Substitutions in a minibinder for tubulin-specific chaperone A

The target is tubulin-specific chaperone A from Apatococcus.

Target sequence: MSDITRQLKIKTGSVKRLCKELIMYRKEQLQHEKKLQQMKLAGAEPHQLKHQENVVAEATAVVPDTRERLETASLELEGLITAAKEGPELSAARDSLQQAATALEPEQ

Starting binder sequence: MTNEEKMKELKKLGKEIYELSKKLDKLQDKINEENEEVVEKALDEFLDKYIKFREGYWENYDSGKASEELIEIAKELKEMARNIIRKVNQ

Here is the predicted structure of the unmutated complex.
């Protein structure tokens, strides 16, 4: 296996996992924000609101970090593609970059 | 499936993820050409299980049904997942 083909496989795996991770964290962030709004409308006690606000803050903080890591991994993979031969590894790399482009779209 | 059965399955999944994280921690310290594919498969398995765990965890947490034991498991897995993911960029 060539060194480029090996690097393609590893980086493709990293990009795909980061995509799944980013999607998970964004889904959780939205879920927690929705719960906070529901608690406010229901007149939840201040300590309950503060706890949920901390949950939202934690969920919010991981999203930009994960996004940055996905962007970095995607750029590295794009660089590898320019040197790669056609084959199943190159095809998988291109598919993962399309997944990354979709995951990096902020919404709507 | 009852809520009690769902909680037991979720705790069991958490323990599986914990064991996978220990395996990955050792493998990532000694990555070579021979174990590289095993590491990639383990990372994929870890993440898929971890996503499933977090979905179930938050579902139970938001409904008020998450036990203190499950909450502690989730906290530990969060830290372990962060460490494992950082090593992915080796």
């Amino acid at each position: 296996m060539s060194d480029i083909t090996r690097q393609l496989k590893i980086k493709t795996g990293s990009v795909k996992r980061l995509c799944k991770e980013l999607i998970m964290y964004r889904k959780e962030q939205l879920q927690h924000e929705k719960k906070l709004q529901q608690m406010k409308l229901a007149g939840a006690e201040p300590h309950q609101l503060k706890h949920q606000e901390n949950v939202v803050a934690e969920a919010t903080a991981v999203v930009p970090d994960t996004r940055e890591r996905l962007e970095t991994a995607s750029l590295e993979l794009e660089g590898l593609i320019t040197a790669a031969k056609e084959g199943p590894e190159l095809s998988a790399a291109r598919d993962s970059l399309q997944q990354a482009a979709t995951a990096l779209e902020p919404e709507q | 499936m009852t809520n009690e059965e769902k909680m037991k399955e979720l705790k069991k999944l958490g323990k599986e993820i914990y064991e996978l994280s220990k395996k990955l921690d050792k493998l990532q310290d000694k990555i070579n050409e021979e174990n590289e594919e095993v590491v990639e498969k383990a990372l994929d398995e870890f993440l898929d299980k971890y996503i499933k765990f977090r979905e179930g965890y938050w579902e139970n947490y938001d409904s008020g049904k998450a036990s203190e034991e499950l909450i502690e498991i989730a906290k530990e897995l969060k830290e372990m997942a962060r460490n494992i993911i950082r090593k992915v960029n080796q």

All structures and binding effects described here are predicted by computation, and none is measured.

1. Is the interaction with the target likely to be reinforced by the binder substitutions Y61R+N89D? No, it is likely left as is. Arg61 adds a salt bridge to target Glu58, and Asp89 adds one to target Lys11. Elsewhere, binder Glu55 and Lys78 lose their salt bridges, which may cancel the gains. The starting design remains the parent, the best design so far and the base for the next step.

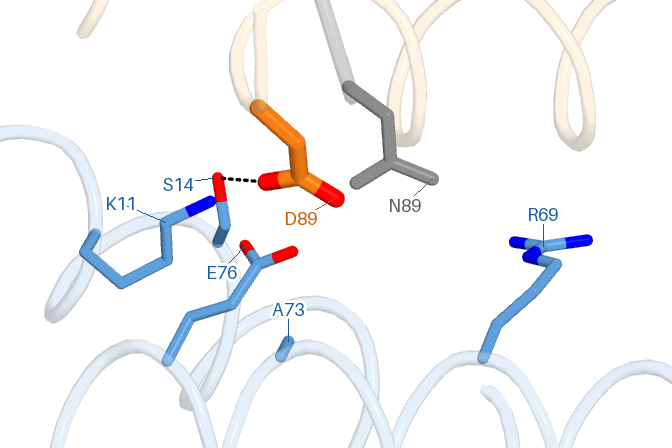
N89D near target Lys11, Ser14 and Arg69, with the old side chain gray, the new one orange and target residues blue. Each close-up shows one of several predicted models, with close polar atoms joined by dashes; the description keeps to bonds found in a majority of the models.

2. If we swap in E40V+D48L+N89A, does the binder hold on any differently? Not really; the predicted hold is about the same. Val40 and Leu48 give up salt bridges to target Arg17 and Lys20, while Ala89 gains a backbone hydrogen bond with target Lys11. Those bridges seem dispensable, perhaps in part because binder Asp44 still pairs with target Arg17. The parent stays.

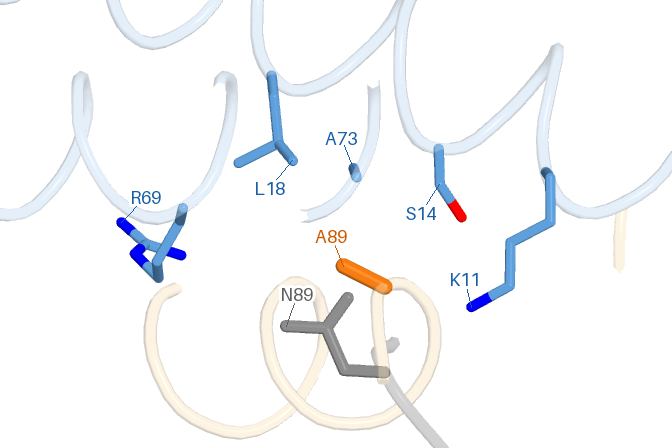
N89A beside target Lys11, Ser14 and Arg69.

3. Does E36L+D62P+N89L improve predicted binding, or is it a liability? Neither; it is neutral. Leu36 trades a salt bridge with target Arg6 for broader packing that reaches target Met1, Lys9 and Ile10. Leu89 meets target Ala73, but Pro62 loses the aspartate's bonds to target Gln31 and Lys35. The added packing may offset the lost polar contacts, and the parent is kept.

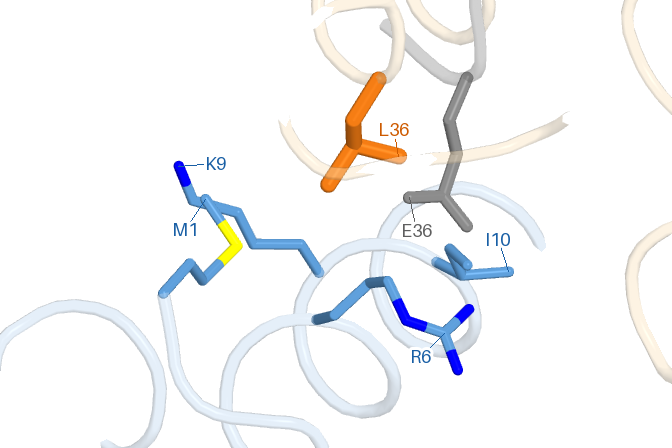
E36L among target Met1, Arg6, Lys9 and Ile10.

4. Is D48N+R54M likely to reinforce the interaction? No, it likely undermines it severely. In the parent, Asp48 pairs with target Lys20, while Arg54 lies against target Met24 and pairs with target Glu28. The variant cannot be placed reliably on the target, so its contacts are unknown. Since step 2 tolerates losing Asp48, the missing arginine is the likelier cause. Neither substitution is kept.

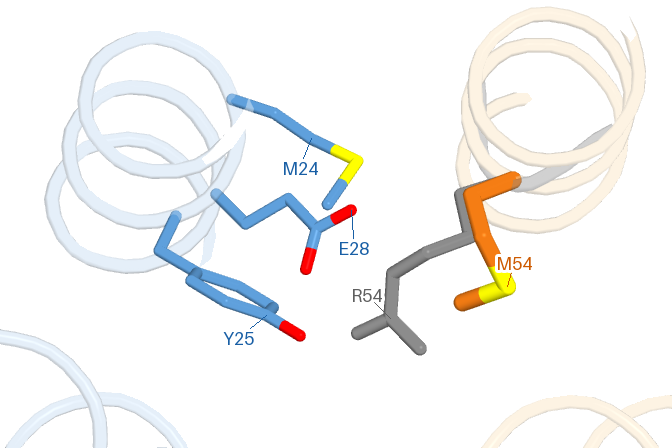
R54M, with the variant laid onto the parent's pose beside target Met24, Tyr25 and Glu28.

5. With E40Y+L43R, does the binder hold the target any differently? Yes, it is predicted to lose much of its hold. Tyr40 rests on target Ile10 and gives up the salt bridge to target Arg17. Where Leu43 offers that arginine a nonpolar surface, Arg43 brings a positive charge close to it. Repulsion plausibly contributes, though the substitutions are not tested apart. The parent stands.

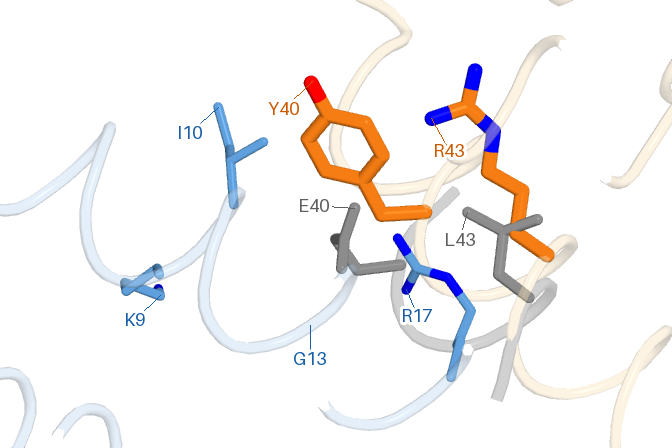
E40Y+L43R near target Ile10, Gly13 and Arg17.

6. Does I51H+N89D help binding, or is it a liability? It is a large liability in the prediction. His51 keeps the isoleucine's contacts with target Lys20 and Met24 and adds a hydrogen bond to target Glu21, so the contacts do not explain the drop. N89D is tolerated in step 1, which casts suspicion on placing a polar ring at position 51. The parent is unchanged.

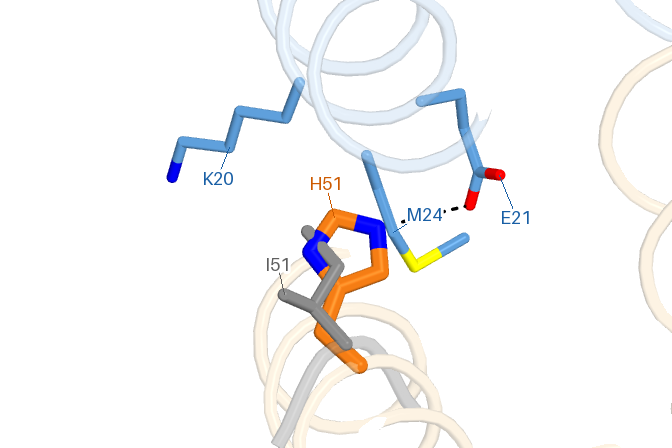
I51H beside target Lys20, Glu21 and Met24.

7. Is the interaction likely to be strengthened by E40N+Y61F+V88L? No, it likely stays much the same. Asn40 replaces the salt bridge to target Arg17 with hydrogen bonding, Phe61 leans on target His51 in place of a hydrogen bond, and Leu88 loses touch with target Ser14. These exchanges appear to cost little overall, and the parent stays.

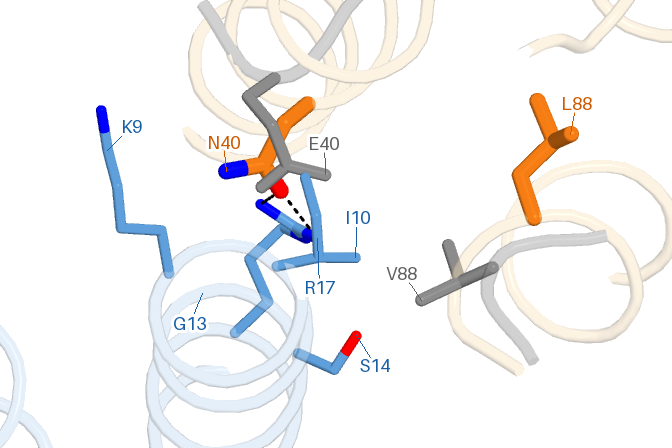
E40N+V88L near target Ile10, Ser14 and Arg17.

8. If we swap in E40L+L43F+I85A, does the binder's hold change? Yes, it is predicted to weaken. Leu40 exchanges the salt bridge to target Arg17 for contact with target Ile10, Phe43 still lies against target Arg17, and the short Ala85 only grazes target Glu21. Lost packing at position 85 or extra bulk at 43 could be responsible. None of these substitutions is carried forward.

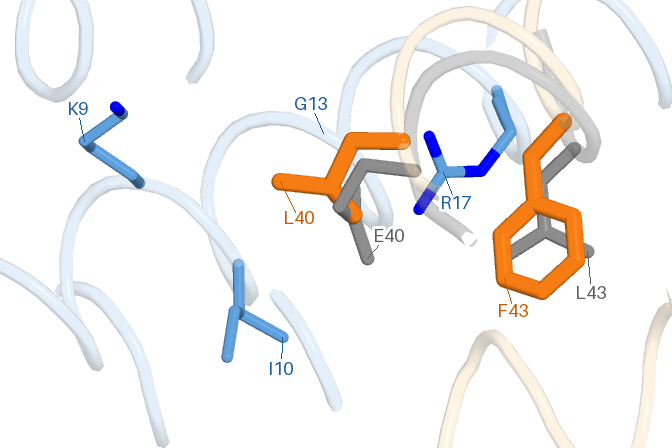
E40L+L43F facing target Ile10, Gly13 and Arg17.

9. Does E40Q+Y50L improve binding, or is it a liability? It improves predicted binding. Gln40 hydrogen-bonds to target Arg17 and the backbone of target Lys9, and Leu50 meets target Glu21 where Tyr50 meets target Met24. The binder shifts, losing salt bridges to target Arg6, Lys20 and Lys27 but bringing Tyr18, on its first helix, against target Tyr25, Val62 and Asp65. Recruiting that helix may explain the gain. This variant becomes the parent.

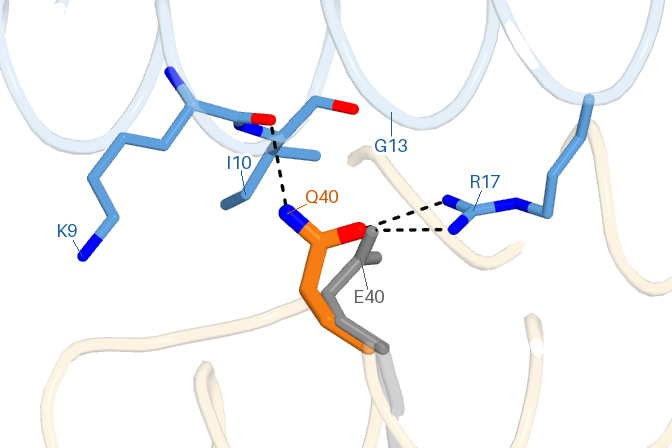
E40Q with target Lys9, Ile10, Gly13 and Arg17.

10. Is Y18F+E33Q+E36A likely to reinforce the interaction? No, it likely leaves it as is. Phe18 loses the hydroxyl's hydrogen bonds to target Asp65, Thr66 and Arg69 but stays seated on target Tyr25 and Val62, suggesting that the ring matters more. Gln33 settles against target Arg6, and Ala36 gives up a salt bridge to target Lys9. The parent from step 9 stays.

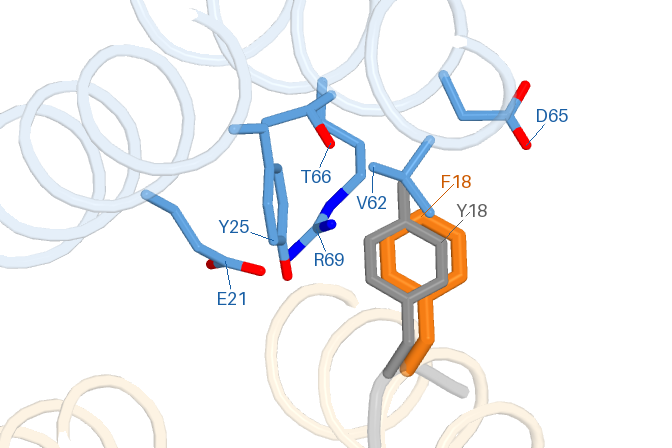
Y18F among target Tyr25, Val62, Asp65 and Arg69.

11. Does the binder hold on any differently with K11A+N32Q+R54P? Yes, its modelled hold is far weaker. Binder positions 11 and 32 have little or no target contact before or after. Pro54 loses the arginine's contacts with target Met24, Tyr25 and Glu28, and the pose shifts. Proline also lacks the backbone hydrogen a helix relies on, so it may distort the binder's second helix. The parent is kept.

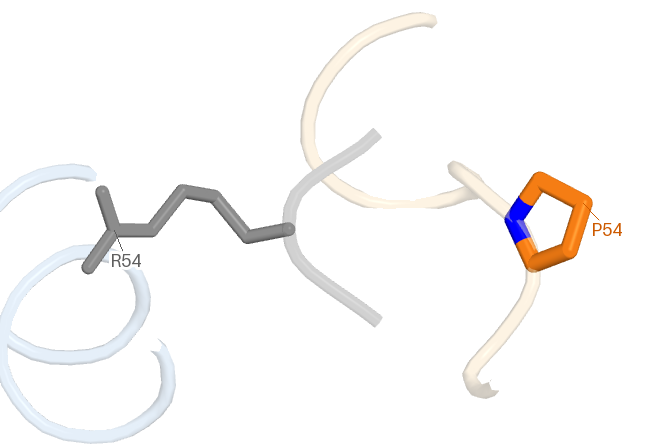
R54P, with the parent laid onto the new pose and no target residue close enough to draw.

12. Is Q40E+D62S an improvement or a liability? Neither; predicted binding is about the same. Glu40 restores the salt bridge to target Arg17, while Ser62 loses the one to target Lys35. The tolerated reversal at position 40 hints that Y50L matters more in step 9, although D62S clouds the comparison. The parent keeps Gln40 and Asp62.

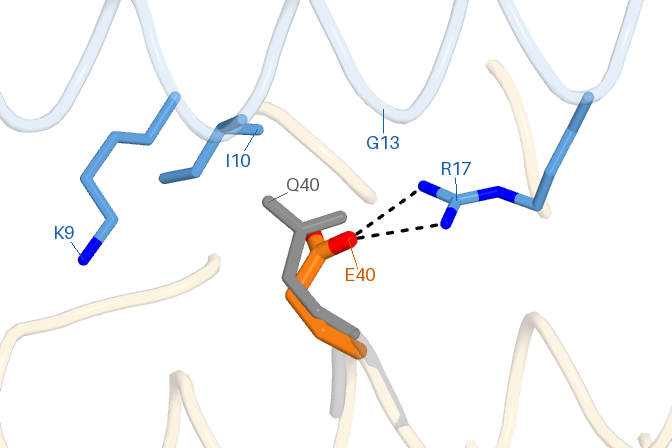
Q40E beside target Lys9, Ile10 and Arg17.

13. Is the interaction likely to be reinforced by Q28T+W58S+D62E? Yes, it is likely reinforced. Ser58 gives up the tryptophan's broad packing but hydrogen-bonds to target His32. Glu62 trades a salt bridge with target Lys35 for packing against it and hydrogen bonds to target His32 and Gln52. Thr28 loses a hydrogen bond to target Arg17. The small serine may make room for the longer glutamate, but no substitution is isolated. All three pass into the new parent.

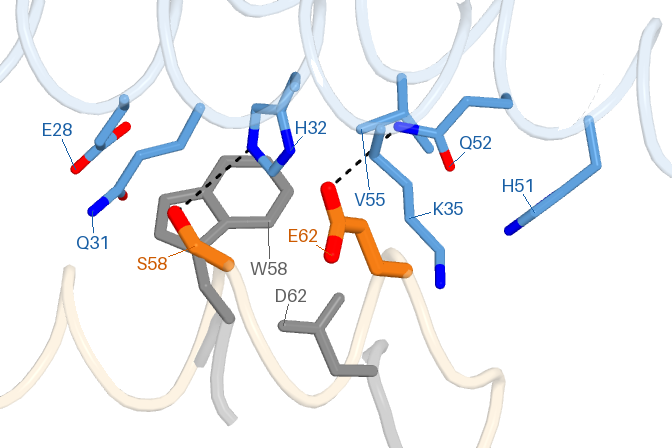
W58S+D62E near target His32, Lys35 and Gln52.

14. If we swap in D25E+N60M, does the binder grip any differently? Yes, it is predicted to lose much of its grip. Binder Asp25 pairs with target Arg69 while sitting near the like-charged target Glu21. Glu25 makes no lasting contact, and position 60 makes none in either design. The pose shifts, and binder Tyr18 leaves its patch. A longer acid may fit poorly between those charges, though an indirect effect of Met60 is possible. The parent stands.

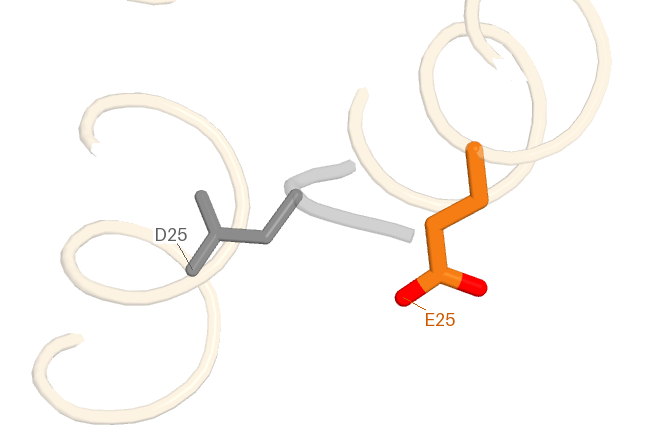
D25E, with the parent laid onto the new pose and no target residue near enough to show.

15. Does Q40Y+L50F+R54Q improve binding, or is it a liability? It is predicted to be a serious liability. Tyr40 turns to target Ile10 and loses the bond to target Arg17, and Phe50 only brushes target Met24. Gln54 still lies on target Met24 and Tyr25 but cannot form the salt bridge to target Glu28. That loss fits steps 4 and 11, although Tyr40 also accompanies the drop in step 5. The parent is retained.

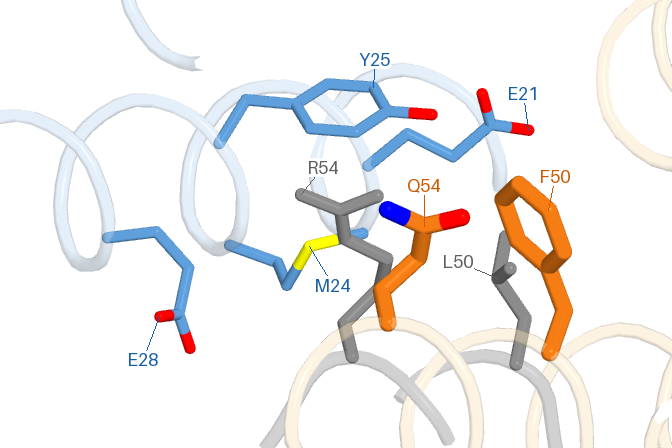
L50F+R54Q facing target Glu21, Met24, Tyr25 and Glu28.

16. Is K22I+Y57R likely to strengthen the interaction? No, it is likely left about the same. Ile22 loses the lysine's salt bridge to target Asp65 but stays against target Arg69. Arg57 replaces a hydrogen bond to target Glu58 with salt bridges to target Glu28 and Glu58. Gain and loss may balance, and the parent stays.

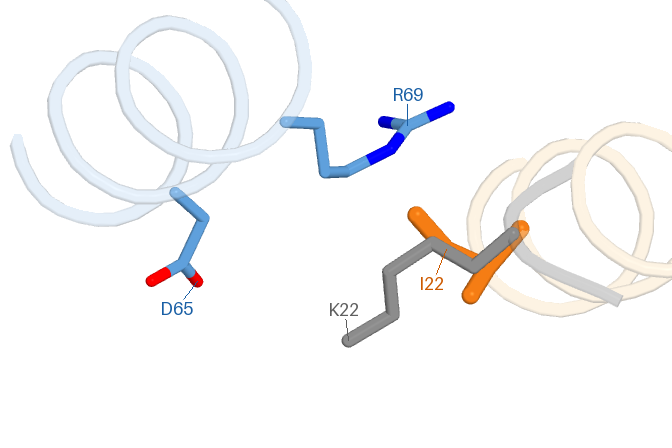
K22I beside target Asp65 and Arg69.

17. With K22E+E62K, does the binder hold on any differently? Yes, its predicted hold is far weaker. Neither new side chain keeps a stable target contact, the pose shifts, and binder Tyr18 leaves its patch. In the parent's pose, Glu22 would face target Asp65 and Lys62 would face target Lys35. Uncharged replacements are tolerated at both positions, so repulsion is a plausible cause. Neither substitution is kept.

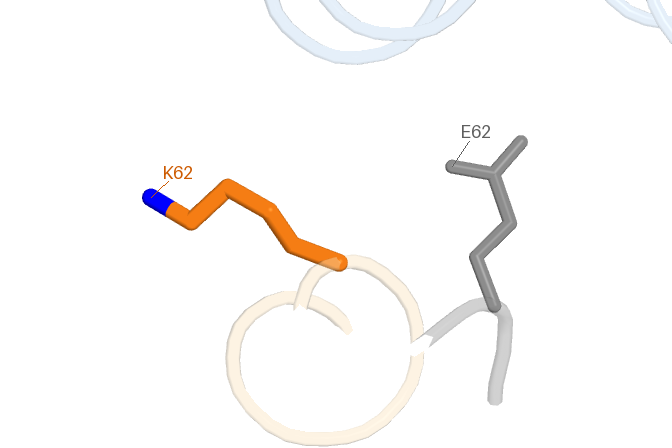
E62K, with the parent laid onto the new pose and no target residue within drawing range.

The best design is the parent made in step 13, which carries Q28T+E40Q+Y50L+W58S+D62E. It is predicted to bind far better than the start, and its interface is modelled with confidence.

Final binder sequence: MTNEEKMKELKKLGKEIYELSKKLDKLTDKINEENEEVVQKALDEFLDKLIKFREGYSENYESGKASEELIEIAKELKEMARNIIRKVNQ

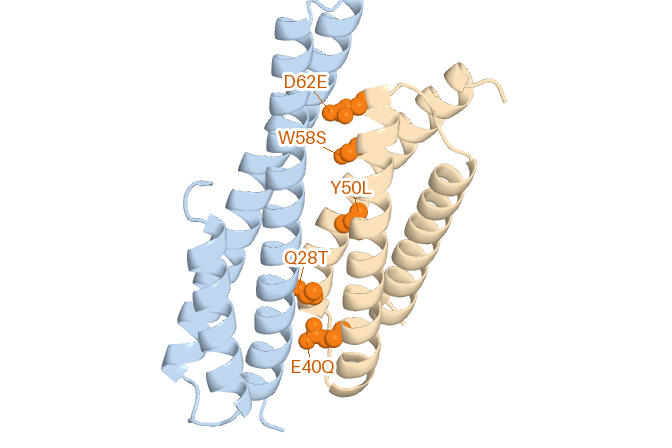
The final complex, with the target pale blue, the binder pale orange and side chains that differ from the start as orange spheres.

The predictions favor a binder whose second helix lays nonpolar side chains along the target, with matching polar groups nearby. Binder Leu43, Leu47, Leu50 and Ile51 cover the stretch from target Arg17 to Met24, while binder Asp44 and a glutamine or glutamate at 40 engage target Arg17. Arginine appears especially valuable at binder position 54, where it combines packing against target Met24 and Tyr25 with a salt bridge to target Glu28. Farther along, binder Tyr57 and Tyr61 meet target Glu58, and a small polar Ser58 together with Glu62 suits the region around target His32 and Gln52.

On the binder's first helix, the predictions favor an aromatic ring at 18 against target Tyr25 and Val62, lysine or isoleucine at 22, and the short Asp25 opposite target Arg69. Salt bridges from binder positions 36, 48 and 62 appear optional.

The warnings are inferences from combined substitutions. In the binder, the predictions argue against replacing Arg54, putting histidine at 51 or tyrosine at 40, and lengthening Asp25. They also disfavor arginine at 43, glutamate at 22 and lysine at 62, each of which would face a like charge on the target.